# Shaping a minibinder for an addiction module protein

The target, an addiction module protein from Caulobacteraceae: MVDRAPHPDACLNDREFEALANGVLAPAALERLRAQVQGVLDDPSGGLSHDEVWSRLERRMKRAARAA

The starting design, a 94-residue minibinder: MSEESKKKLRRVSKRLVRNYKEGKDTLLDVAALFNGLVQSIAEREAGEVPSPVGEFLNDVVKSLNASKSKEEAVELVERYTEYAIMNMEVVFSN

This is the structural model for those sequences.
Amino acid sequence: MVDRAPHPDACLNDREFEALANGVLAPAALERLRAQVQGVLDDPSGGLSHDEVWSRLERRMKRAARAA
Amino acid sequence: MSEESKKKLRRVSKRLVRNYKEGKDTLLDVAALFNGLVQSIAEREAGEVPSPVGEFLNDVVKSLNASKSKEEAVELVERYTEYAIMNMEVVFSN
């Protein structure tokens, strides 16, 4: 294990990140991101409505504000 | 979040929307690229992806997947871009 990054397939290295920012991400890196997203979709919880996403965001913001 | 990161997030998001509208990228591609961008920014700003950011990104994926039209998906990406900026500023500032 030579990679000290927190999540081997969760983040882009600097070259990949700059490539994404400049308009072209390498196919291998895109494939890794697609796999990550597909894993989320394989979760049986189903799709979230727009309203449910907003509710979750609001709850998180309230919790963060109280902790501060 | 740094101004550089805000610029990158907005610039890339506009390109994702354009490419999706033009049929060059799929909705899965848009979700993947958006998540990768936000995760990469968060790790560079905070040294890791904070749990609230990860939960937000999972919700974004599910919401985009449930969108009923191309127009709705575009609107969601635009709104989630602003929420990513806001959410990371709140979480990272404390």

The modelled site was largely helical. Binder helices 1 and 2 lay against the target's Phe17, Leu20 and Ala21, helices 2 and 3 met the stretch from Leu30 to Leu41, and helices 3 and 4 covered His50 to Arg60. All structures and binding outcomes here were computational predictions, and none was measured.

## 1. R79I

Changing Arg79 to isoleucine in binder helix 4 left predicted binding about level. Both side chains rested on the target's Trp54, suggesting that this contact needed no charge. The starting design was kept.

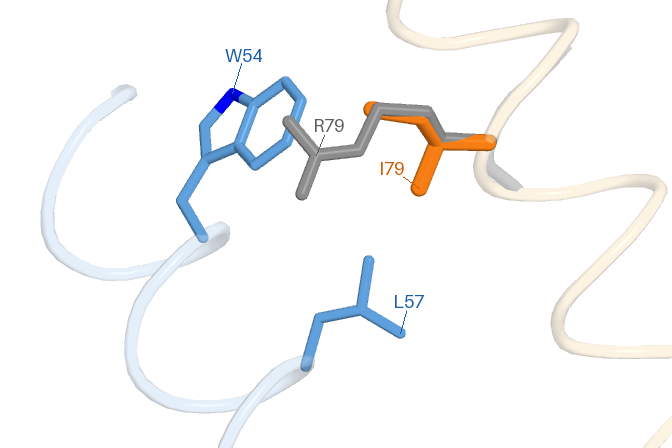
R79I near target Trp54 and Leu57, with the old binder overlaid on the new pose, the old side chain gray, the new orange and target residues blue. Here and below, any dashes link polar atoms that lie close in one sampled model; the discussion ignores those that don't recur across predictions.

## 2. R44W and G47V

Together, R44W in helix 2 and G47V in a loop brought a large predicted loss. Binder Arg44 had formed a salt bridge with target Asp14, hydrogen-bonded to Leu12's backbone and leaned on Phe17, while Gly47 had no stable contact. The mutant could not be placed reliably on the target. Tryptophan cannot make that salt bridge, but valine may also have strained the loop.

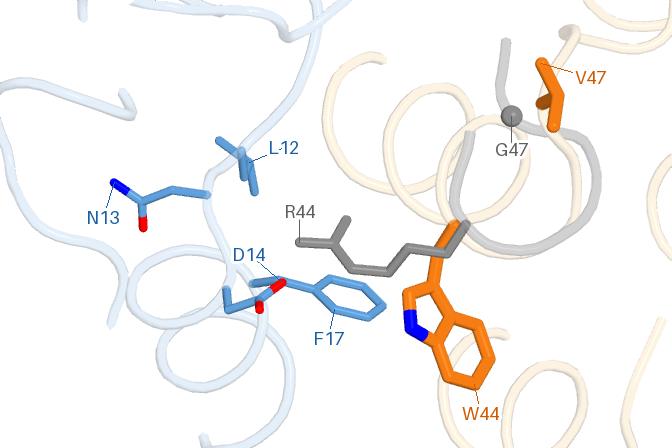
R44W and G47V overlaid on the earlier pose, beside target Leu12, Asn13, Asp14 and Phe17.

## 3. Q39R

Q39R in helix 2 scored much like the starting design, which stayed. The glutamine had hydrogen-bonded to target Gln36, whereas arginine only grazed Ala10, Cys11 and Gln36. That bond appeared dispensable.

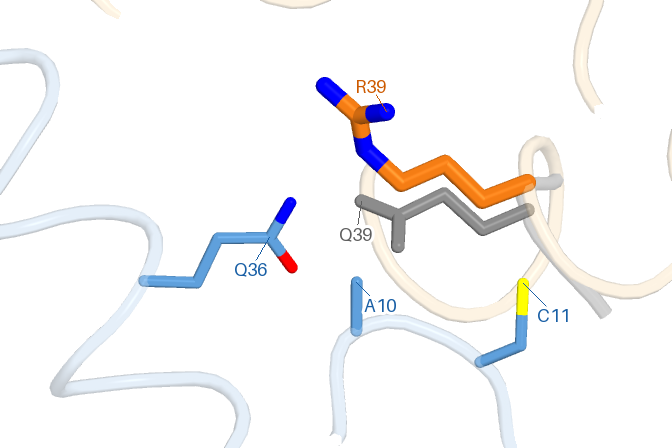
Q39R with target Ala10, Cys11 and Gln36.

## 4. L33K

L33K in helix 2 produced a large predicted gain and became the best design so far. Leucine had touched target Leu20, Leu25 and Leu30, and lysine retained Leu20 and Leu30. Its long carbon chain can lie against leucines while its charged tip reaches water. Elsewhere, contacts shifted along helix 1 and binder Phe56 gained target Val53, but nothing clearly explained so big an improvement.

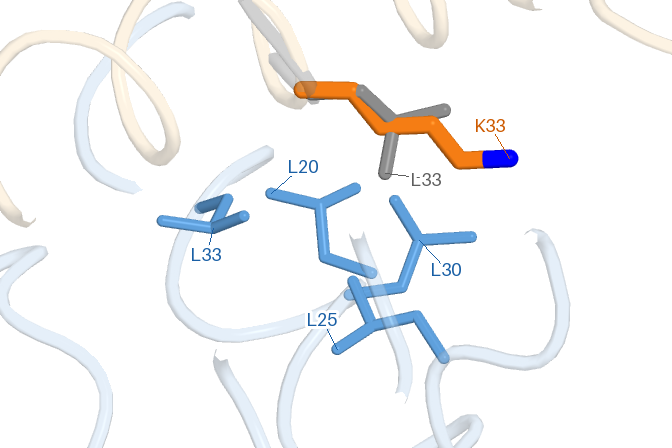
Binder change L33K among target Leu20, Leu25, Leu30 and Leu33.

## 5. K33P and L37V

Combining K33P and L37V in helix 2 was inferior by the score. Proline still met target Leu20 and Leu30, and valine settled against Leu20, which the old leucine had only brushed. However, binder Arg44 and Ser63 lost their hydrogen bonds to the target backbone. Both new residues suit helices poorly, so either may have disturbed this one.

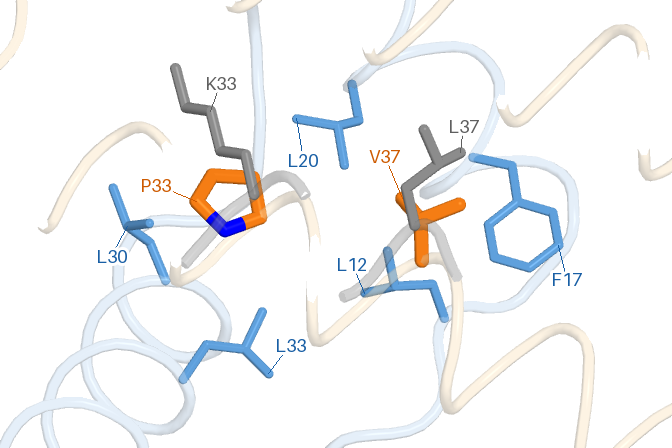
K33P and L37V with target Leu12, Phe17, Leu20, Leu30 and Leu33.

## 6. F56D

A large predicted loss followed F56D in helix 3. The phenylalanine had covered target Val53 and Leu57. Aspartate kept Leu57 and formed a salt bridge with Arg60, but gave up Val53. The new ion pair probably could not repay the cost of putting a small, charged group on a hydrophobic patch.

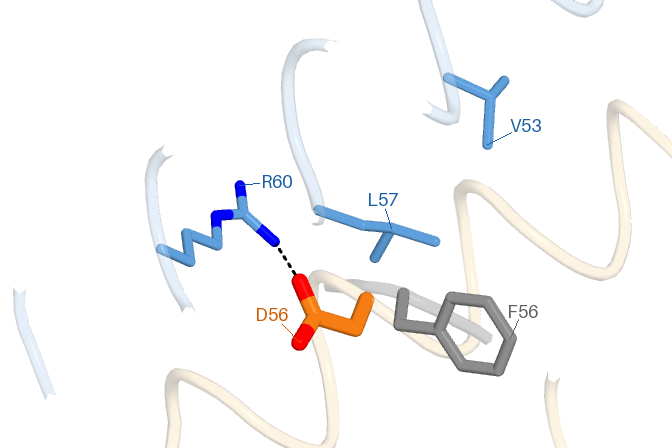
F56D with target Val53, Leu57 and Arg60.

## 7. R79Q

R79Q made no real difference to the score and was not kept. In the best design so far, binder Arg79 hydrogen-bonded to target His50, and glutamine did the same without a charge.

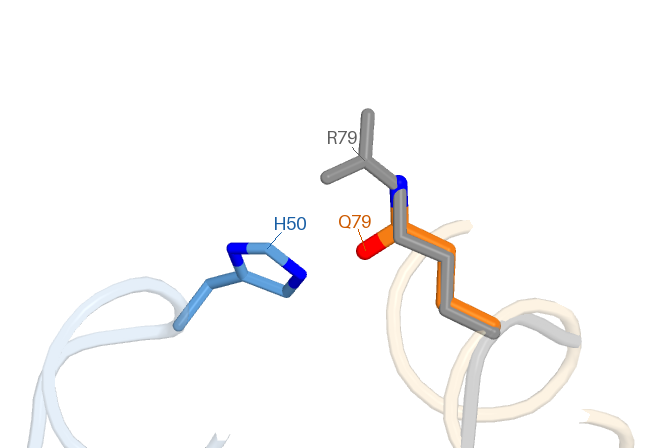
R79Q beside target His50.

## 8. K62Y

K62Y in helix 3 gave a predicted loss. Lysine had laid its carbon chain on target Val40 and Leu48, while making a salt bridge with Asp43 and a hydrogen bond with Ser45. Tyrosine touched Val40, Leu41 and Gly46 and bonded to Val40's backbone, but lost the other partners. This target loop seemed to prefer a flexible, positively charged residue.

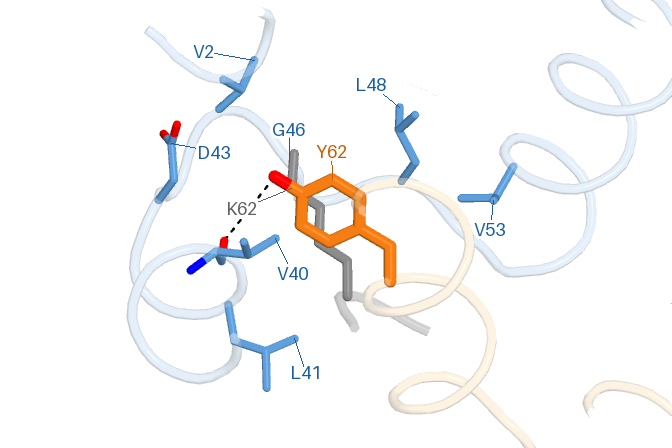
K62Y with target Val40, Leu41, Asp43, Gly46 and Leu48.

## 9. R15L and S63A

The mutant carrying R15L in helix 1 and S63A in helix 3 was far inferior by the score. Binder Arg15 had hydrogen-bonded to the backbone of target Ala21 and touched Asn22, and Ser63 had bonded to Leu48's backbone. Neither nonpolar replacement could make such bonds, and both hardly reached the target. Binder Tyr80 and Tyr83 also lost His50. Either change could have contributed.

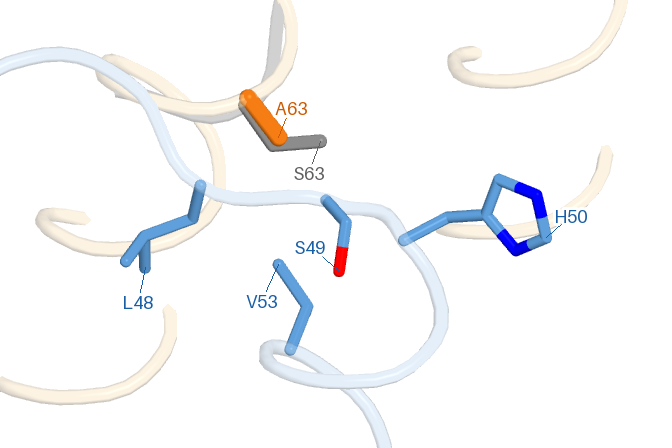
S63A with target Leu48, Ser49, His50 and Val53.

## 10. S63A and N94Q

Pairing S63A with N94Q, at the binder's C-terminus, led to a predicted loss. Alanine again removed the hydrogen bond to target Leu48. Glutamine preserved asparagine's bond to the Ala64 backbone and its contact with Ala68, and added packing on Ala64. The missing serine hydroxyl was the likelier cause, though it was not tested alone.

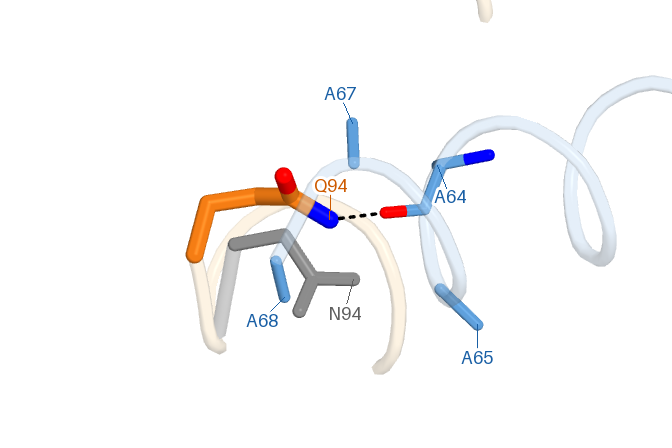
N94Q with target Ala64, Ala65, Ala67 and Ala68.

## 11. K62L and N65R

K62L with N65R, both in helix 3, proved inferior by the score. Leucine retained lysine's packing on target Val40 and Leu48 but lost the polar links to Asp43 and Ser45. Arginine, like asparagine, rested on Leu41. The result echoed K62Y, although N65R may have played a part.

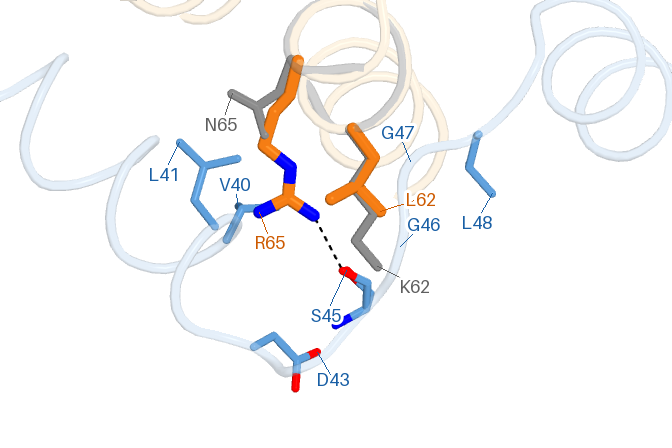
K62L and N65R beside target Val40, Leu41, Asp43, Ser45 and Leu48.

## 12. L28M and V91I

L28M in helix 2 and V91I in helix 4 together caused a large predicted loss. Methionine kept leucine's contact with target Val37 and added Arg34, while isoleucine lost valine's faint touch on Ala64. These mild differences did not explain the drop, though binder Lys62 also lost its salt bridge to Asp43 and Phe56 its contact with Val53.

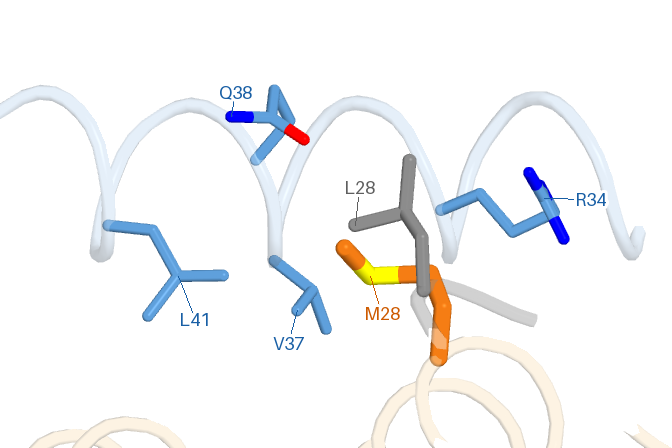
L28M with target Arg34, Val37, Gln38 and Leu41.

## 13. N87L and N94Q

N87L in helix 4, together with N94Q, yielded a predicted gain, and this mutant became the best design so far, still carrying L33K. Binder position 87 stayed against target Leu57, now offering a hydrophobic partner in place of a polar amide. Gln94 hydrogen-bonded to the backbone of Ala68 rather than Ala64, and binder Val90 gained Ala65. Leucine against leucine was a plausible benefit, but neither change was tried alone.

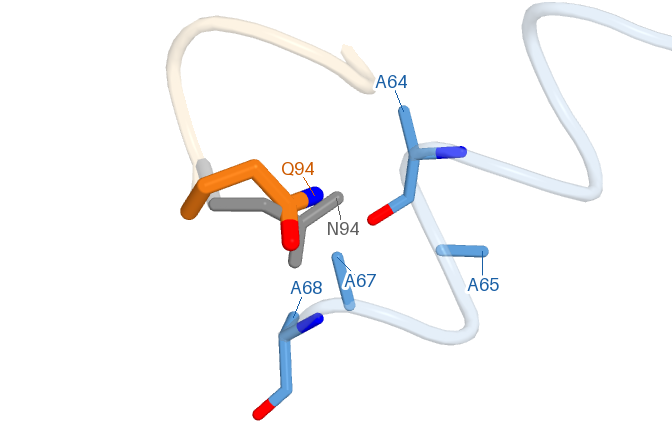
N94Q beside target Ala64, Ala65, Ala67 and Ala68.

## 14. G54S

The score was essentially unchanged by G54S in helix 3, so glycine stayed. It had only skimmed target Pro6, and serine made no lasting contact, suggesting a peripheral position.

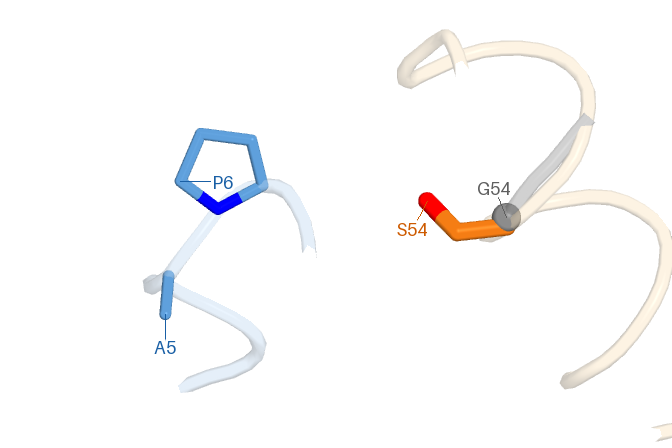
G54S near target Ala5 and Pro6.

## 15. R79H

R79H came out about even by the score and was set aside. Histidine lay against target His50 instead of hydrogen-bonding to it as arginine had. As with isoleucine and glutamine, the binder seemed not to depend on this arginine.

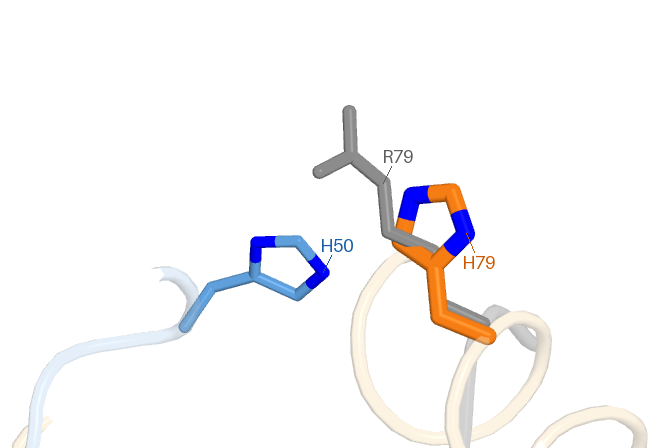
R79H beside target His50.

## 16. L37Q

L37Q in helix 2 resulted in a predicted loss. Both leucine and glutamine only brushed target Phe17 and Leu20, so direct contacts explained little, although binder Arg11 lost its hydrogen bond to Ala21's backbone. A polar amide may have been unwelcome beside these hydrophobic residues.

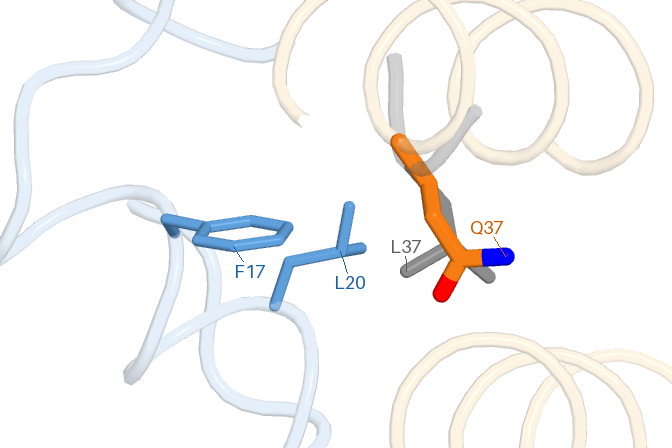
L37Q near target Phe17 and Leu20.

## 17. F92L

F92L in helix 4 was neutral by the score and was not carried forward. Neither side chain had a stable contact with the target. Binder Arg11 again lost its bond to Ala21, so that loss alone was unlikely to explain the L37Q result.

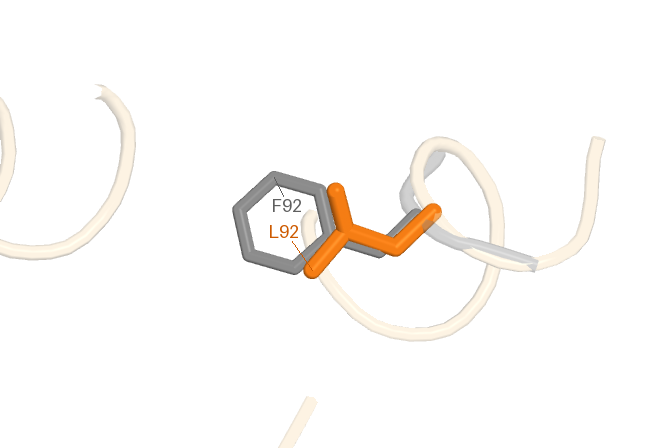
F92L, with no target residue close enough to be drawn.

## 18. K62I and Y80H

K62I in helix 3 plus Y80H in helix 4 was far inferior by the score. Isoleucine kept only target Val40, losing Leu48, Asp43 and Ser45. Histidine met Trp54 in place of tyrosine's partners, His50 and Val53. Two neighbouring parts of the interface changed at once, and their effects could not be separated.

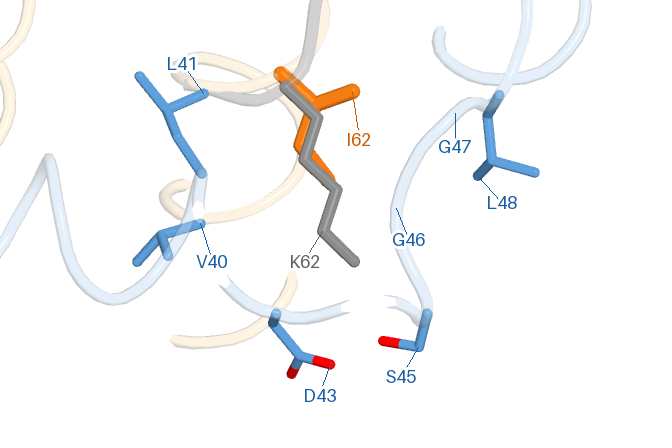
K62I with target Val40, Leu41, Asp43, Ser45 and Leu48.

## The final design and what the target wants

The best design overall was mutant 13, carrying L33K, N87L and N94Q: MSEESKKKLRRVSKRLVRNYKEGKDTLLDVAAKFNGLVQSIAEREAGEVPSPVGEFLNDVVKSLNASKSKEEAVELVERYTEYAIMLMEVVFSQ

It was far superior to the start by the score, and its interface was predicted with confidence.

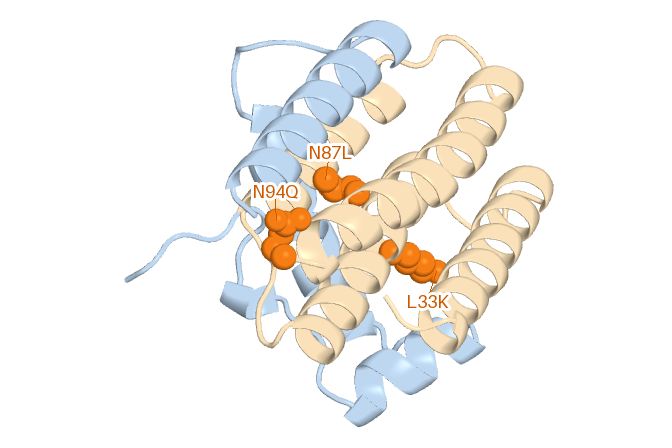
The final complex, with the target pale blue, the binder pale orange and side chains that differ from the start as orange spheres.

The predictions favored hydrophobic cover for target Val53 and Leu57, supplied by binder Phe56 and probably helped by Tyr80 and Leu87. They also favored lysine at binder position 33, against target Leu20 and Leu30, and at position 62, where it combined packing with polar links to Asp43 and Ser45. Leucine was preferred at binder position 37.

Evidence from paired changes was less certain, but supported keeping binder Arg44 opposite target Asp14, and Arg15 and Ser63 as hydrogen-bond partners for the target backbone. Binder positions 39, 54, 79 and 92 tolerated the replacements tried.

The predictions argued against aspartate at binder position 56, glutamine at 37 and removing the charge at 62, and more tentatively against proline within helix 2. A new salt bridge or extra packing did not ensure a predicted gain when an existing, well-matched contact was given up for it.